The site on the AraC effector-binding domain-containing protein of Prauserella muralis posed a mixed chemical problem: aromatic and aliphatic side chains lay among charged ones, spread over helices, strands and loops. A binder had to cover the nonpolar surface without burying charges unpaired.

Target sequence: MRYDVTLHNTPRRTALARRGKTWLETLDETIRTLTASLYPRAERHRLIPSGPPEVAYLSAFAPDVPLLIEARLPVAGAERLRPGHQAPLVTLPPRRCASTVHHGAYDGIGAAYRALEEWVVEHRQRPVGPPTETYLVGPGETDRVAEYRTEISIPVAG

Starting minibinder, 63 residues: MSFLKRRAIMLELGIGPLFEFIREKKREGLSPEEIIEAFRKEHPDPDYQEFFEEVLKYFIRRQ

Backbone model:
């Protein structure tokens, strides 16, 4: 396997978030639309992006079930907002996660999911929450597809 | 079947190609059971078969 799987603890984070329901055939478009929409909202509320955008899969991943996903953009500066602000903020709790990074074009990322699943089973870890894709380097950062980096993570106990 | 495995299988097979496979077999006059059997012949992995049956159910429901 060319995927290294690591365990790590995520910190508590504040993020702008939007949820969307989608079917499998429109999933990629929904991800792009929700993720892109968070940056003007950060600007409107004078919040500073503090990390890469991510998408969590909040419902079962099955073709006969509509997917509930949540796009997130970590931000700093939320403490300056007045009570009653309308920024769509969530608090992301600290979590123990198993994760791996896929390098390059998004095609073939299924192999990263297989590597993560095999590692989780082999190391007897129990998934305890939604998996997340974090777009560490994407088209907003580079014109070179070979430079793309996508983290796949899942919270675990064990 | 776990979330991670389902995601991997979907990424390997592609939802678009699976819909095209189903459309082609429907144009040939195959019933849903015959479509499942046609897919099984090309993809003998039981996990692929399980996922395809879910895709076919979804496709039919959305017609």
């Amino acid at each position: 396997m060319r995927y290294d799987v690591t365990l790590h603890n995520t910190p508590r984070r504040t993020a702008l978030a939007r949820r969307g329901k989608t079917w499998l055939e429109t999933l990629d478009e929904t991800i792009r639309t929700l993720t892109a929409s968070l940056y003007p909202r950060a600007e409107r509320h004078r919040l500073i992006p503090s990390g890469p955008p991510e998408v969590a899969y909040l419902s079962a991943f099955a073709p006969d079930v509509p997917l509930l996903i949540e796009a997130r953009l970590p931000v700093a500066g939320a403490e300056r907002l007045r009570p009653g602000h309308q920024a769509p903020l969530v608090t992301l709790p600290p979590r123990r996660c198993a994760s791996t990074v896929h390098h390059g074009a998004y095609d073939g990322i299924g192999a990263a999911y297989r590597a993560l699943e095999e590692w989780v089973v082999e190391h007897r870890q129990r998934p305890v929450g939604p998996p997340t894709e974090t777009y560490l380097v994407g088209p907003g950062e580079t014109d070179r597809v070979a430079e793309y980096r996508t983290e796949i993570s899942i919270p675990v106990a064990g | 079947m776990s979330f991670l495995k389902r995601r991997a299988i979907m990424l390997e097979l592609g939802i678009g190609p699976l819909f095209e496979f189903i459309r082609e077999k429907k144009r040939e006059g195959l019933s849903p059971e015959e479509i499942i059997e046609a897919f099984r012949k090309e993809h003998p992995d039981p996990d692929y078969q399980e996922f395809f049956e879910e895709v076919l159910k979804y496709f039919i429901r959305r017609q």

All structures here were modeled, so every effect on binding should be read as a prediction. At each step, mutations were made in the binder and judged against the parent, the best design up to that point.

## Step 1: L4A/R7K

In the binder's first helix, L4 packed against target Y113, L116, E117 and I154. R7 touched target F61 and Y113, hydrogen-bonded to Y57 and formed a salt bridge with E133. L4A/R7K was predicted to be very harmful, and no reliable pose emerged. Lost nonpolar bulk, the loss of arginine's branched hydrogen-bonding group, or both may have been responsible.

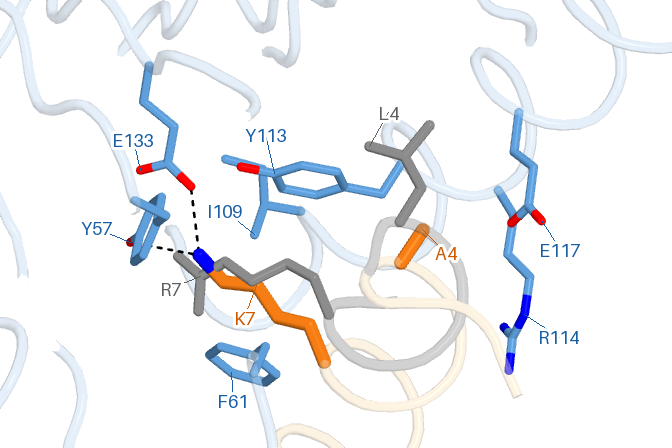
L4A/R7K near target Y57, Y113 and E133, with old side chains gray, new ones orange and target residues blue. These views use one predicted model apiece and draw its polar contacts as dashes; the text counts only contacts that most of the models share.

## Step 2: E12K

E12, also in the first helix, formed a salt bridge with target R114. Reversing its charge with E12K was predicted to be harmless, though no improvement, and the parent was kept. K12 found no lasting partner, while binder A8 picked up R114. The salt bridge appeared dispensable.

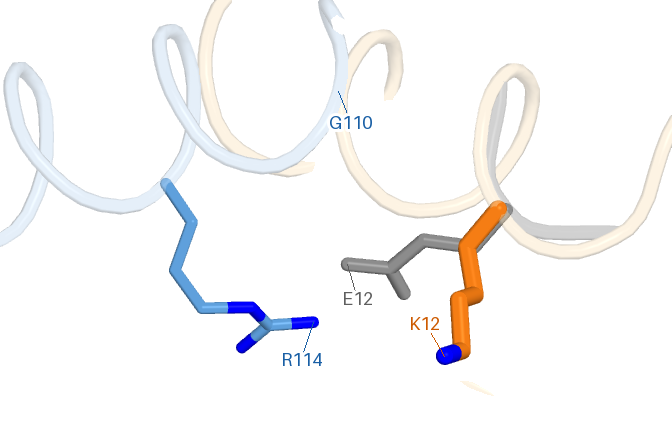
E12K with target G110 and R114.

## Step 3: I15F

I15, in the second helix, rested on target loop residues L24 and E25. The I15F variant was a poorer predicted binder. The ring touched L24 and P63 instead, and binder Y58 lost its hydrogen bond to target E25, suggesting that the extra bulk disturbed local packing.

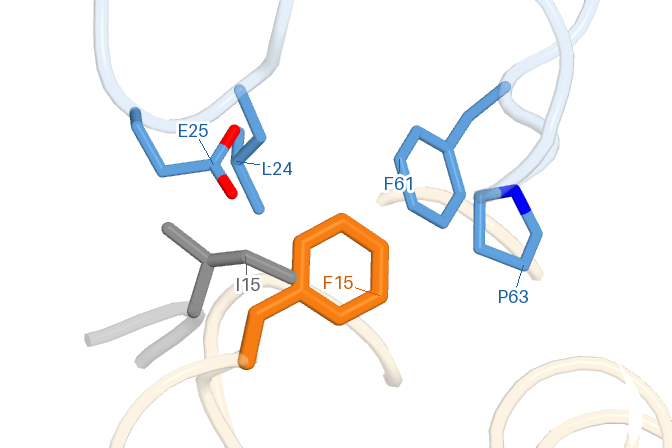
I15F among target L24, E25, F61 and P63.

## Step 4: I15P

I15P put proline in place of the same isoleucine, against target L24 and E25. It was expected to hurt binding. Both contacts survived, so they did not explain the result; proline, lacking a backbone NH, may have strained the helix.

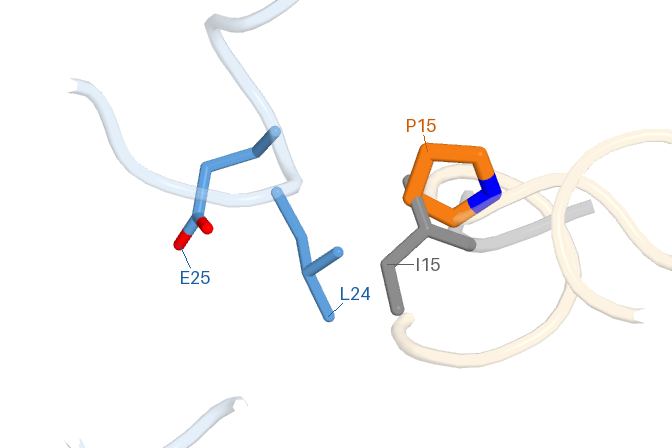
I15P beside target L24 and E25.

## Step 5: K5H/R7Q

K5H/R7Q replaced a lysine that grazed target E117 and the arginine paired with target E133. The variant was predicted to bind more weakly. H5 packed on E117, and Q7 touched Y57 and Y113, but the salt bridge and Y57 hydrogen bond were gone. Binder F3 and M10 also lost target F61. The shorter, neutral glutamine was the likelier cause, although it was not tested alone.

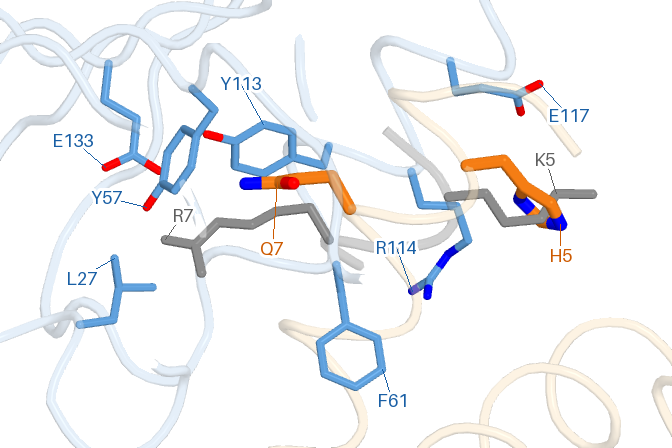
K5H/R7Q with target Y57, F61, Y113, E117 and E133.

## Step 6: F3E/K5D

F3 lay against target Y57, A60, F61 and P131, whereas K5 only brushed E117. F3E/K5D was expected to hurt severely, and the binder could not be placed with confidence. A carboxylate probably suited the ring's nonpolar surroundings poorly, and target E117 may also have repelled D5.

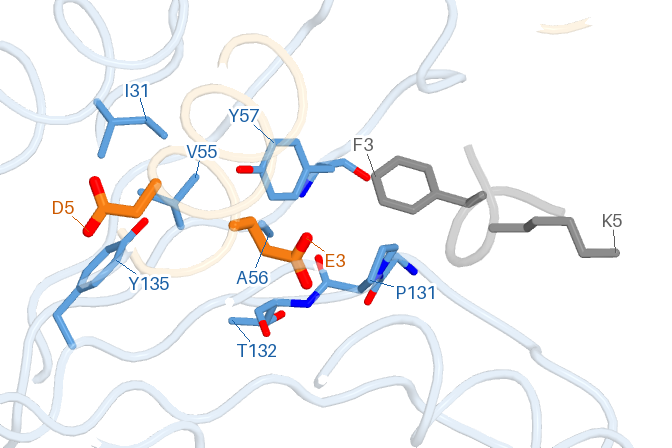
F3E/K5D laid onto the parent's pose, near target Y57, P130 and P131.

## Step 7: L4M/K5N

L4M/K5N changed the leucine seated on target Y113, L116, E117 and I154, along with the neighboring lysine near E117. The result was a much poorer predicted binder. Yet M4 kept all of leucine's partners and N5 packed on E117, while binder A8 traded target Y113 for R114. These contacts hardly accounted for so large a loss, though flexible methionine may have fitted less snugly.

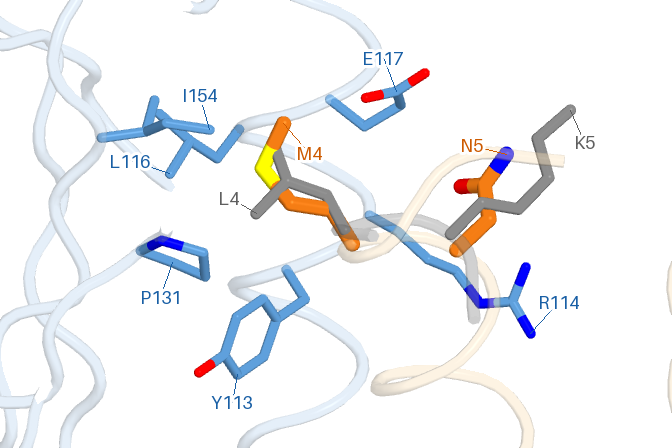
L4M/K5N with target Y113, L116, E117 and I154.

## Step 8: Y58M

Y58, in the fourth helix, touched target W23, E25, P63 and D64 and hydrogen-bonded to E25. Y58M was predicted to be harmless but brought no gain, so it was not retained. Methionine reached only P63 and D64, implying that tyrosine's other contacts added little overall.

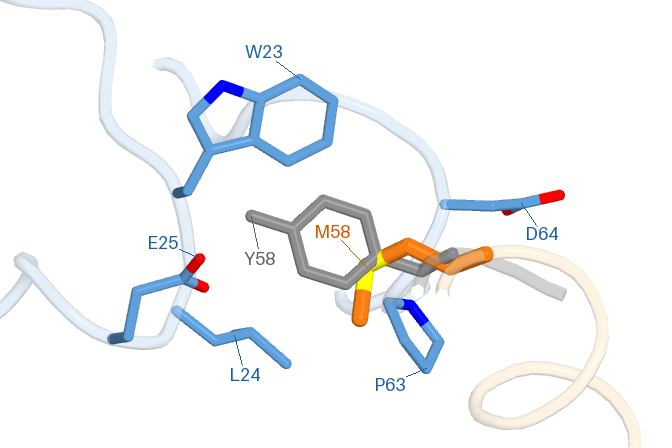
Y58M with target W23, E25, P63 and D64.

## Step 9: E12P

E12P replaced the glutamate paired with target R114. This mutation was predicted to be highly harmful, leaving no dependable model of the complex. Since lysine had been tolerated here, disruption of the first helix by proline was a likelier cause than the missing salt bridge.

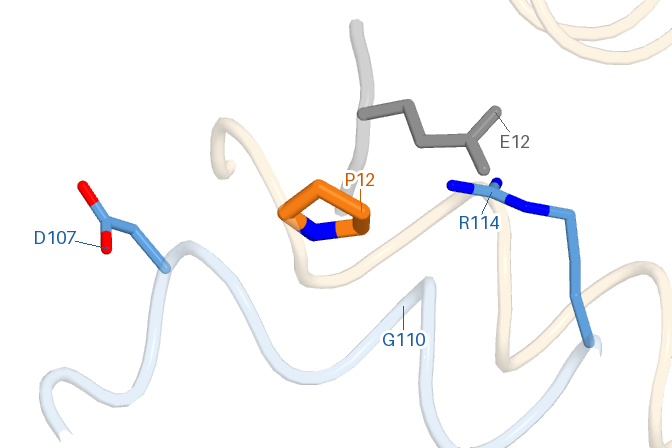
E12P near target D107, G110 and R114.

## Step 10: L11F/Y48E

L11 packed on target helix residues I109, G110 and Y113; Y48, in the binder's fourth helix, skimmed target R114. With L11F/Y48E, the design was predicted to bind far more weakly, and its placement became uncertain. Phenylalanine may have crowded the target helix, or glutamate may have destabilized the binder's fold.

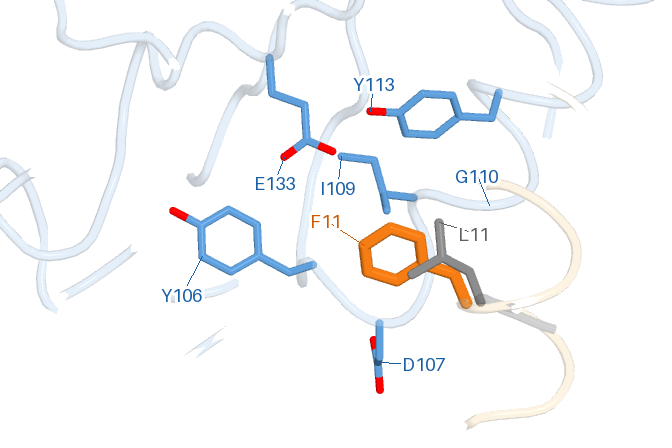
L11F beside target I109, G110 and Y113.

## Step 11: Y58K

Y58K introduced a positive charge where tyrosine had met target W23, E25, P63 and D64. It was expected to hurt. Lysine nevertheless formed a salt bridge with E25, hydrogen-bonded to the P63 backbone and packed on W23, P63 and D64. The cost of stripping water from its charge may have outweighed these interactions.

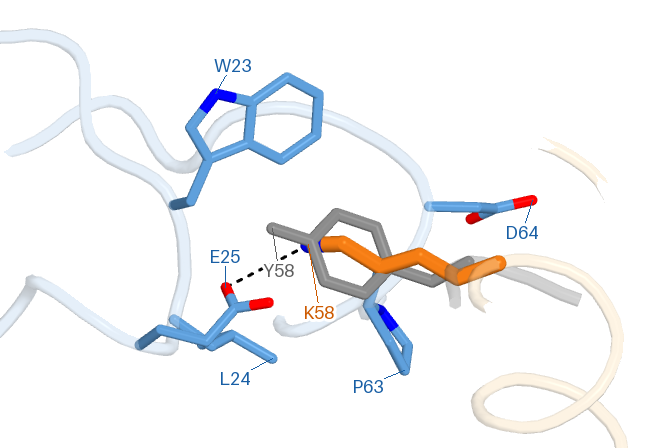
Y58K among target W23, E25, P63 and D64.

## Step 12: R61E

Binder R61, late in the fourth helix, made only glancing contact with target D64. R61E gave a poorer predicted binder. The glutamate had no persistent partner, and binder Y58 lost its hydrogen bond to target E25. Repulsion from this acidic patch was a plausible cause.

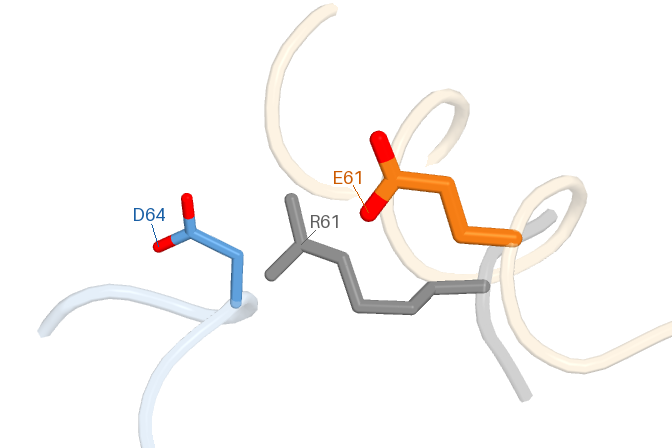
R61E near target D64.

## Step 13: I15V/Y48V

I15V/Y48V shortened the isoleucine on target L24 and E25 and the tyrosine at the edge of target R114. The pair was expected neither to help nor to hurt, and the parent stood. V15 preserved both contacts, while V48 made no steady one. A compact branched side chain apparently sufficed at position 15.

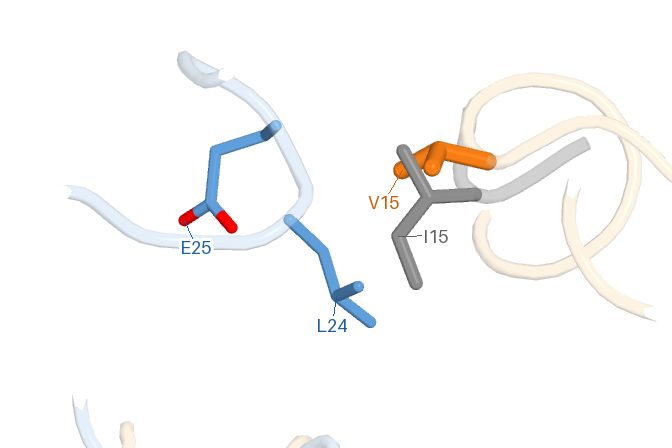
I15V against target L24 and E25.

## Step 14: Y58I/R62V

Y58I/R62V replaced the tyrosine spanning target W23, E25, P63 and D64, and an arginine that just reached W23. The combination was predicted to be harmful. I58 kept P63 and D64, and V62 was out of steady contact. Methionine had kept the same partners without penalty, so the lost positive charge or valine's and isoleucine's lower helix propensity may have mattered more.

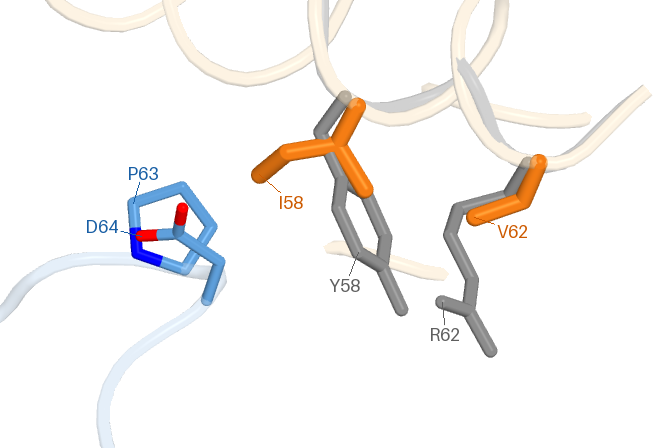
Y58I/R62V near target P63 and D64, with the parent laid onto the new pose.

## Step 15: F3L/K57M

F3L/K57M altered the ring lying on target Y57, A60, F61 and P131, plus a fourth-helix lysine with no regular target contact. This design was predicted to bind more weakly. L3 retained only A60, and M57 remained unengaged. Leucine was probably too small to span the site, although a contribution from K57M could not be excluded.

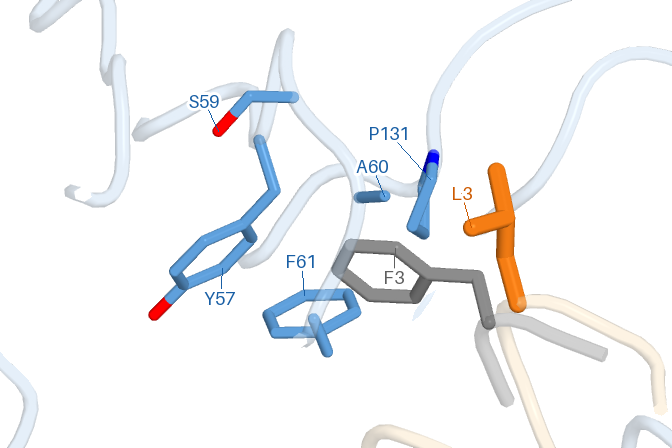
F3L with target Y57, A60, F61 and P131.

## Step 16: V55P

V55 packed on target P63 from the fourth helix. V55P was expected to hurt greatly. Proline touched P63 and D64, but binder E54 lost P63, and binder Y58 lost both target W23 and its hydrogen bond to E25. A distorted helix would explain these neighboring losses.

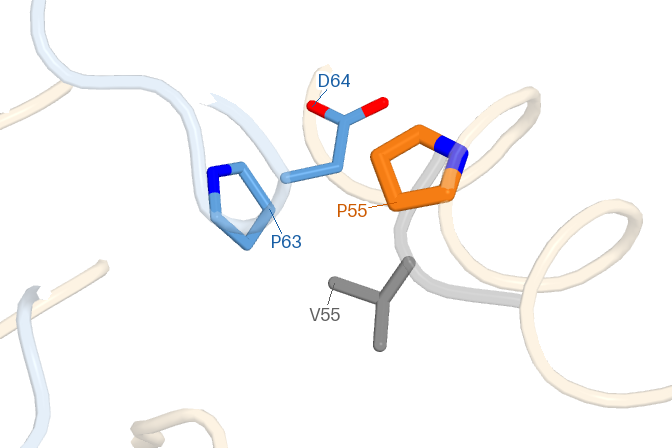
V55P near target P63 and D64, with the parent laid onto the new pose.

## Step 17: M10H/Y58G

M10H/Y58G exchanged a first-helix methionine resting on target F61 and removed the tyrosine side chain that met target W23, E25, P63 and D64. The variant was a better predicted binder and became the parent. H10 touched both L24 and F61, whereas G58 scarcely reached D64. Histidine may have linked the two target loops, or glycine may have allowed a closer approach; their effects were not separated.

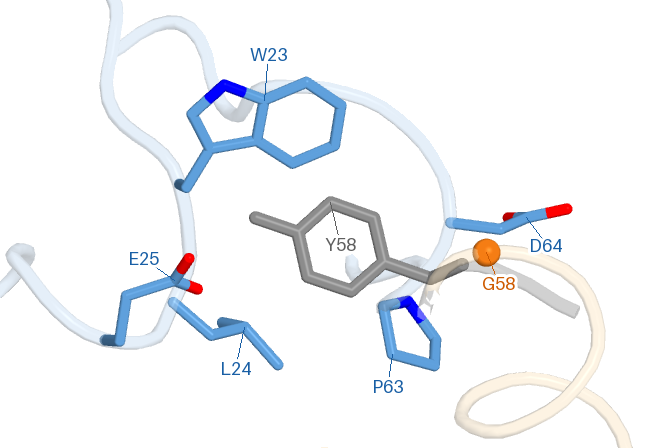
Y58G with target W23, E25, P63 and D64.

## Step 18: E54Q

In the new parent's fourth helix, E54 packed on target P63. E54Q was predicted to be helpful and was carried forward. Glutamine kept the same contact, so the gain may have come from removing a negative charge near target D64 while preserving shape.

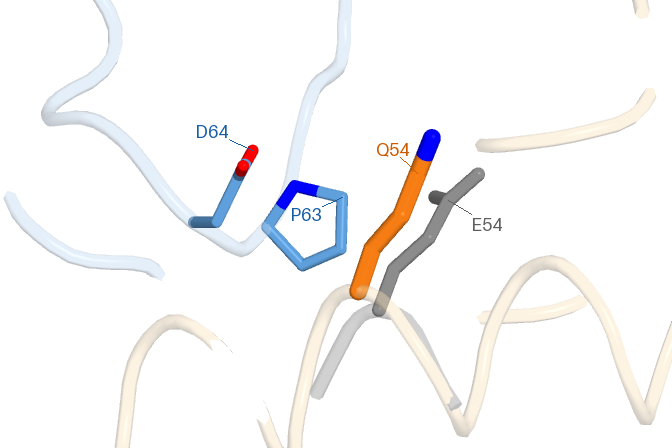
E54Q beside target P63 and D64.

## Step 19: F3Y

F3Y added a hydroxyl to the ring that now lay on target Y57, F61 and P131. It was expected to hurt, and was not kept. Y3 touched S59, A60, P130 and P131 and hydrogen-bonded to the A60 backbone, but left Y57 and F61. The new bond apparently did not repay the lost aromatic packing.

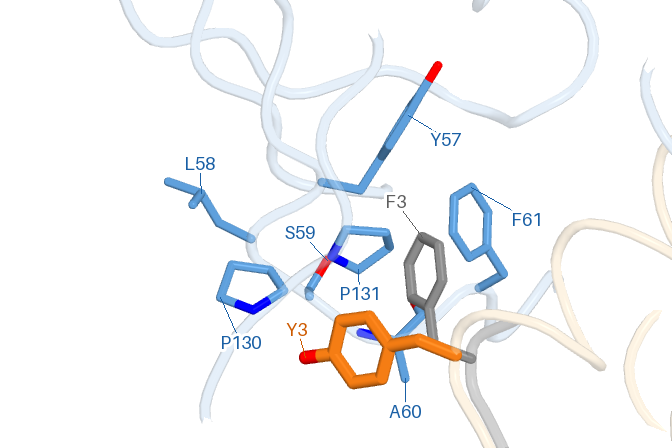
F3Y among target Y57, S59, A60, F61, P130 and P131.

## The final design and the site's preferences

The best design, M10H/E54Q/Y58G, was predicted to bind far more tightly than the starting one, with a confidently modeled interface.

Final sequence: MSFLKRRAIHLELGIGPLFEFIREKKREGLSPEEIIEAFRKEHPDPDYQEFFEQVLKGFIRRQ

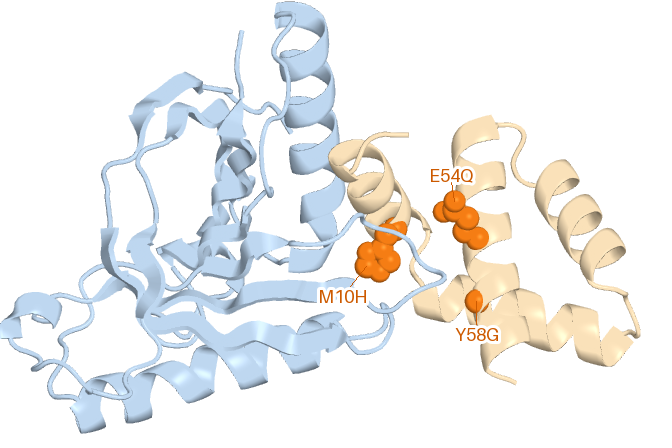
The final complex, with the target pale blue, the binder pale orange and side chains that differ from the start as orange spheres.

The predictions favored an interface built on the binder's first helix: phenylalanine at 3 against target Y57, F61 and P131; leucine at 4 and 11 along the target helix bearing Y113; and arginine at 7, linking target Y57 and E133. Evidence for positions 4, 7 and 11 came only from paired mutations. Position 15 suited a compact branched side chain, and histidine at 10 was favored together with glycine at 58.

Near the target's acidic loops, the models preferred neutral glutamine to glutamate at 54, and arginine to glutamate at 61. In the final complex, binder K57 and R61 formed salt bridges with target D64, and binder R62 with target E25. The predictions argued against proline at helical positions 12, 15 and 55, phenylalanine at 15, and added polar contacts that came at a likely cost in packing or solvation, as with Y3 and K58.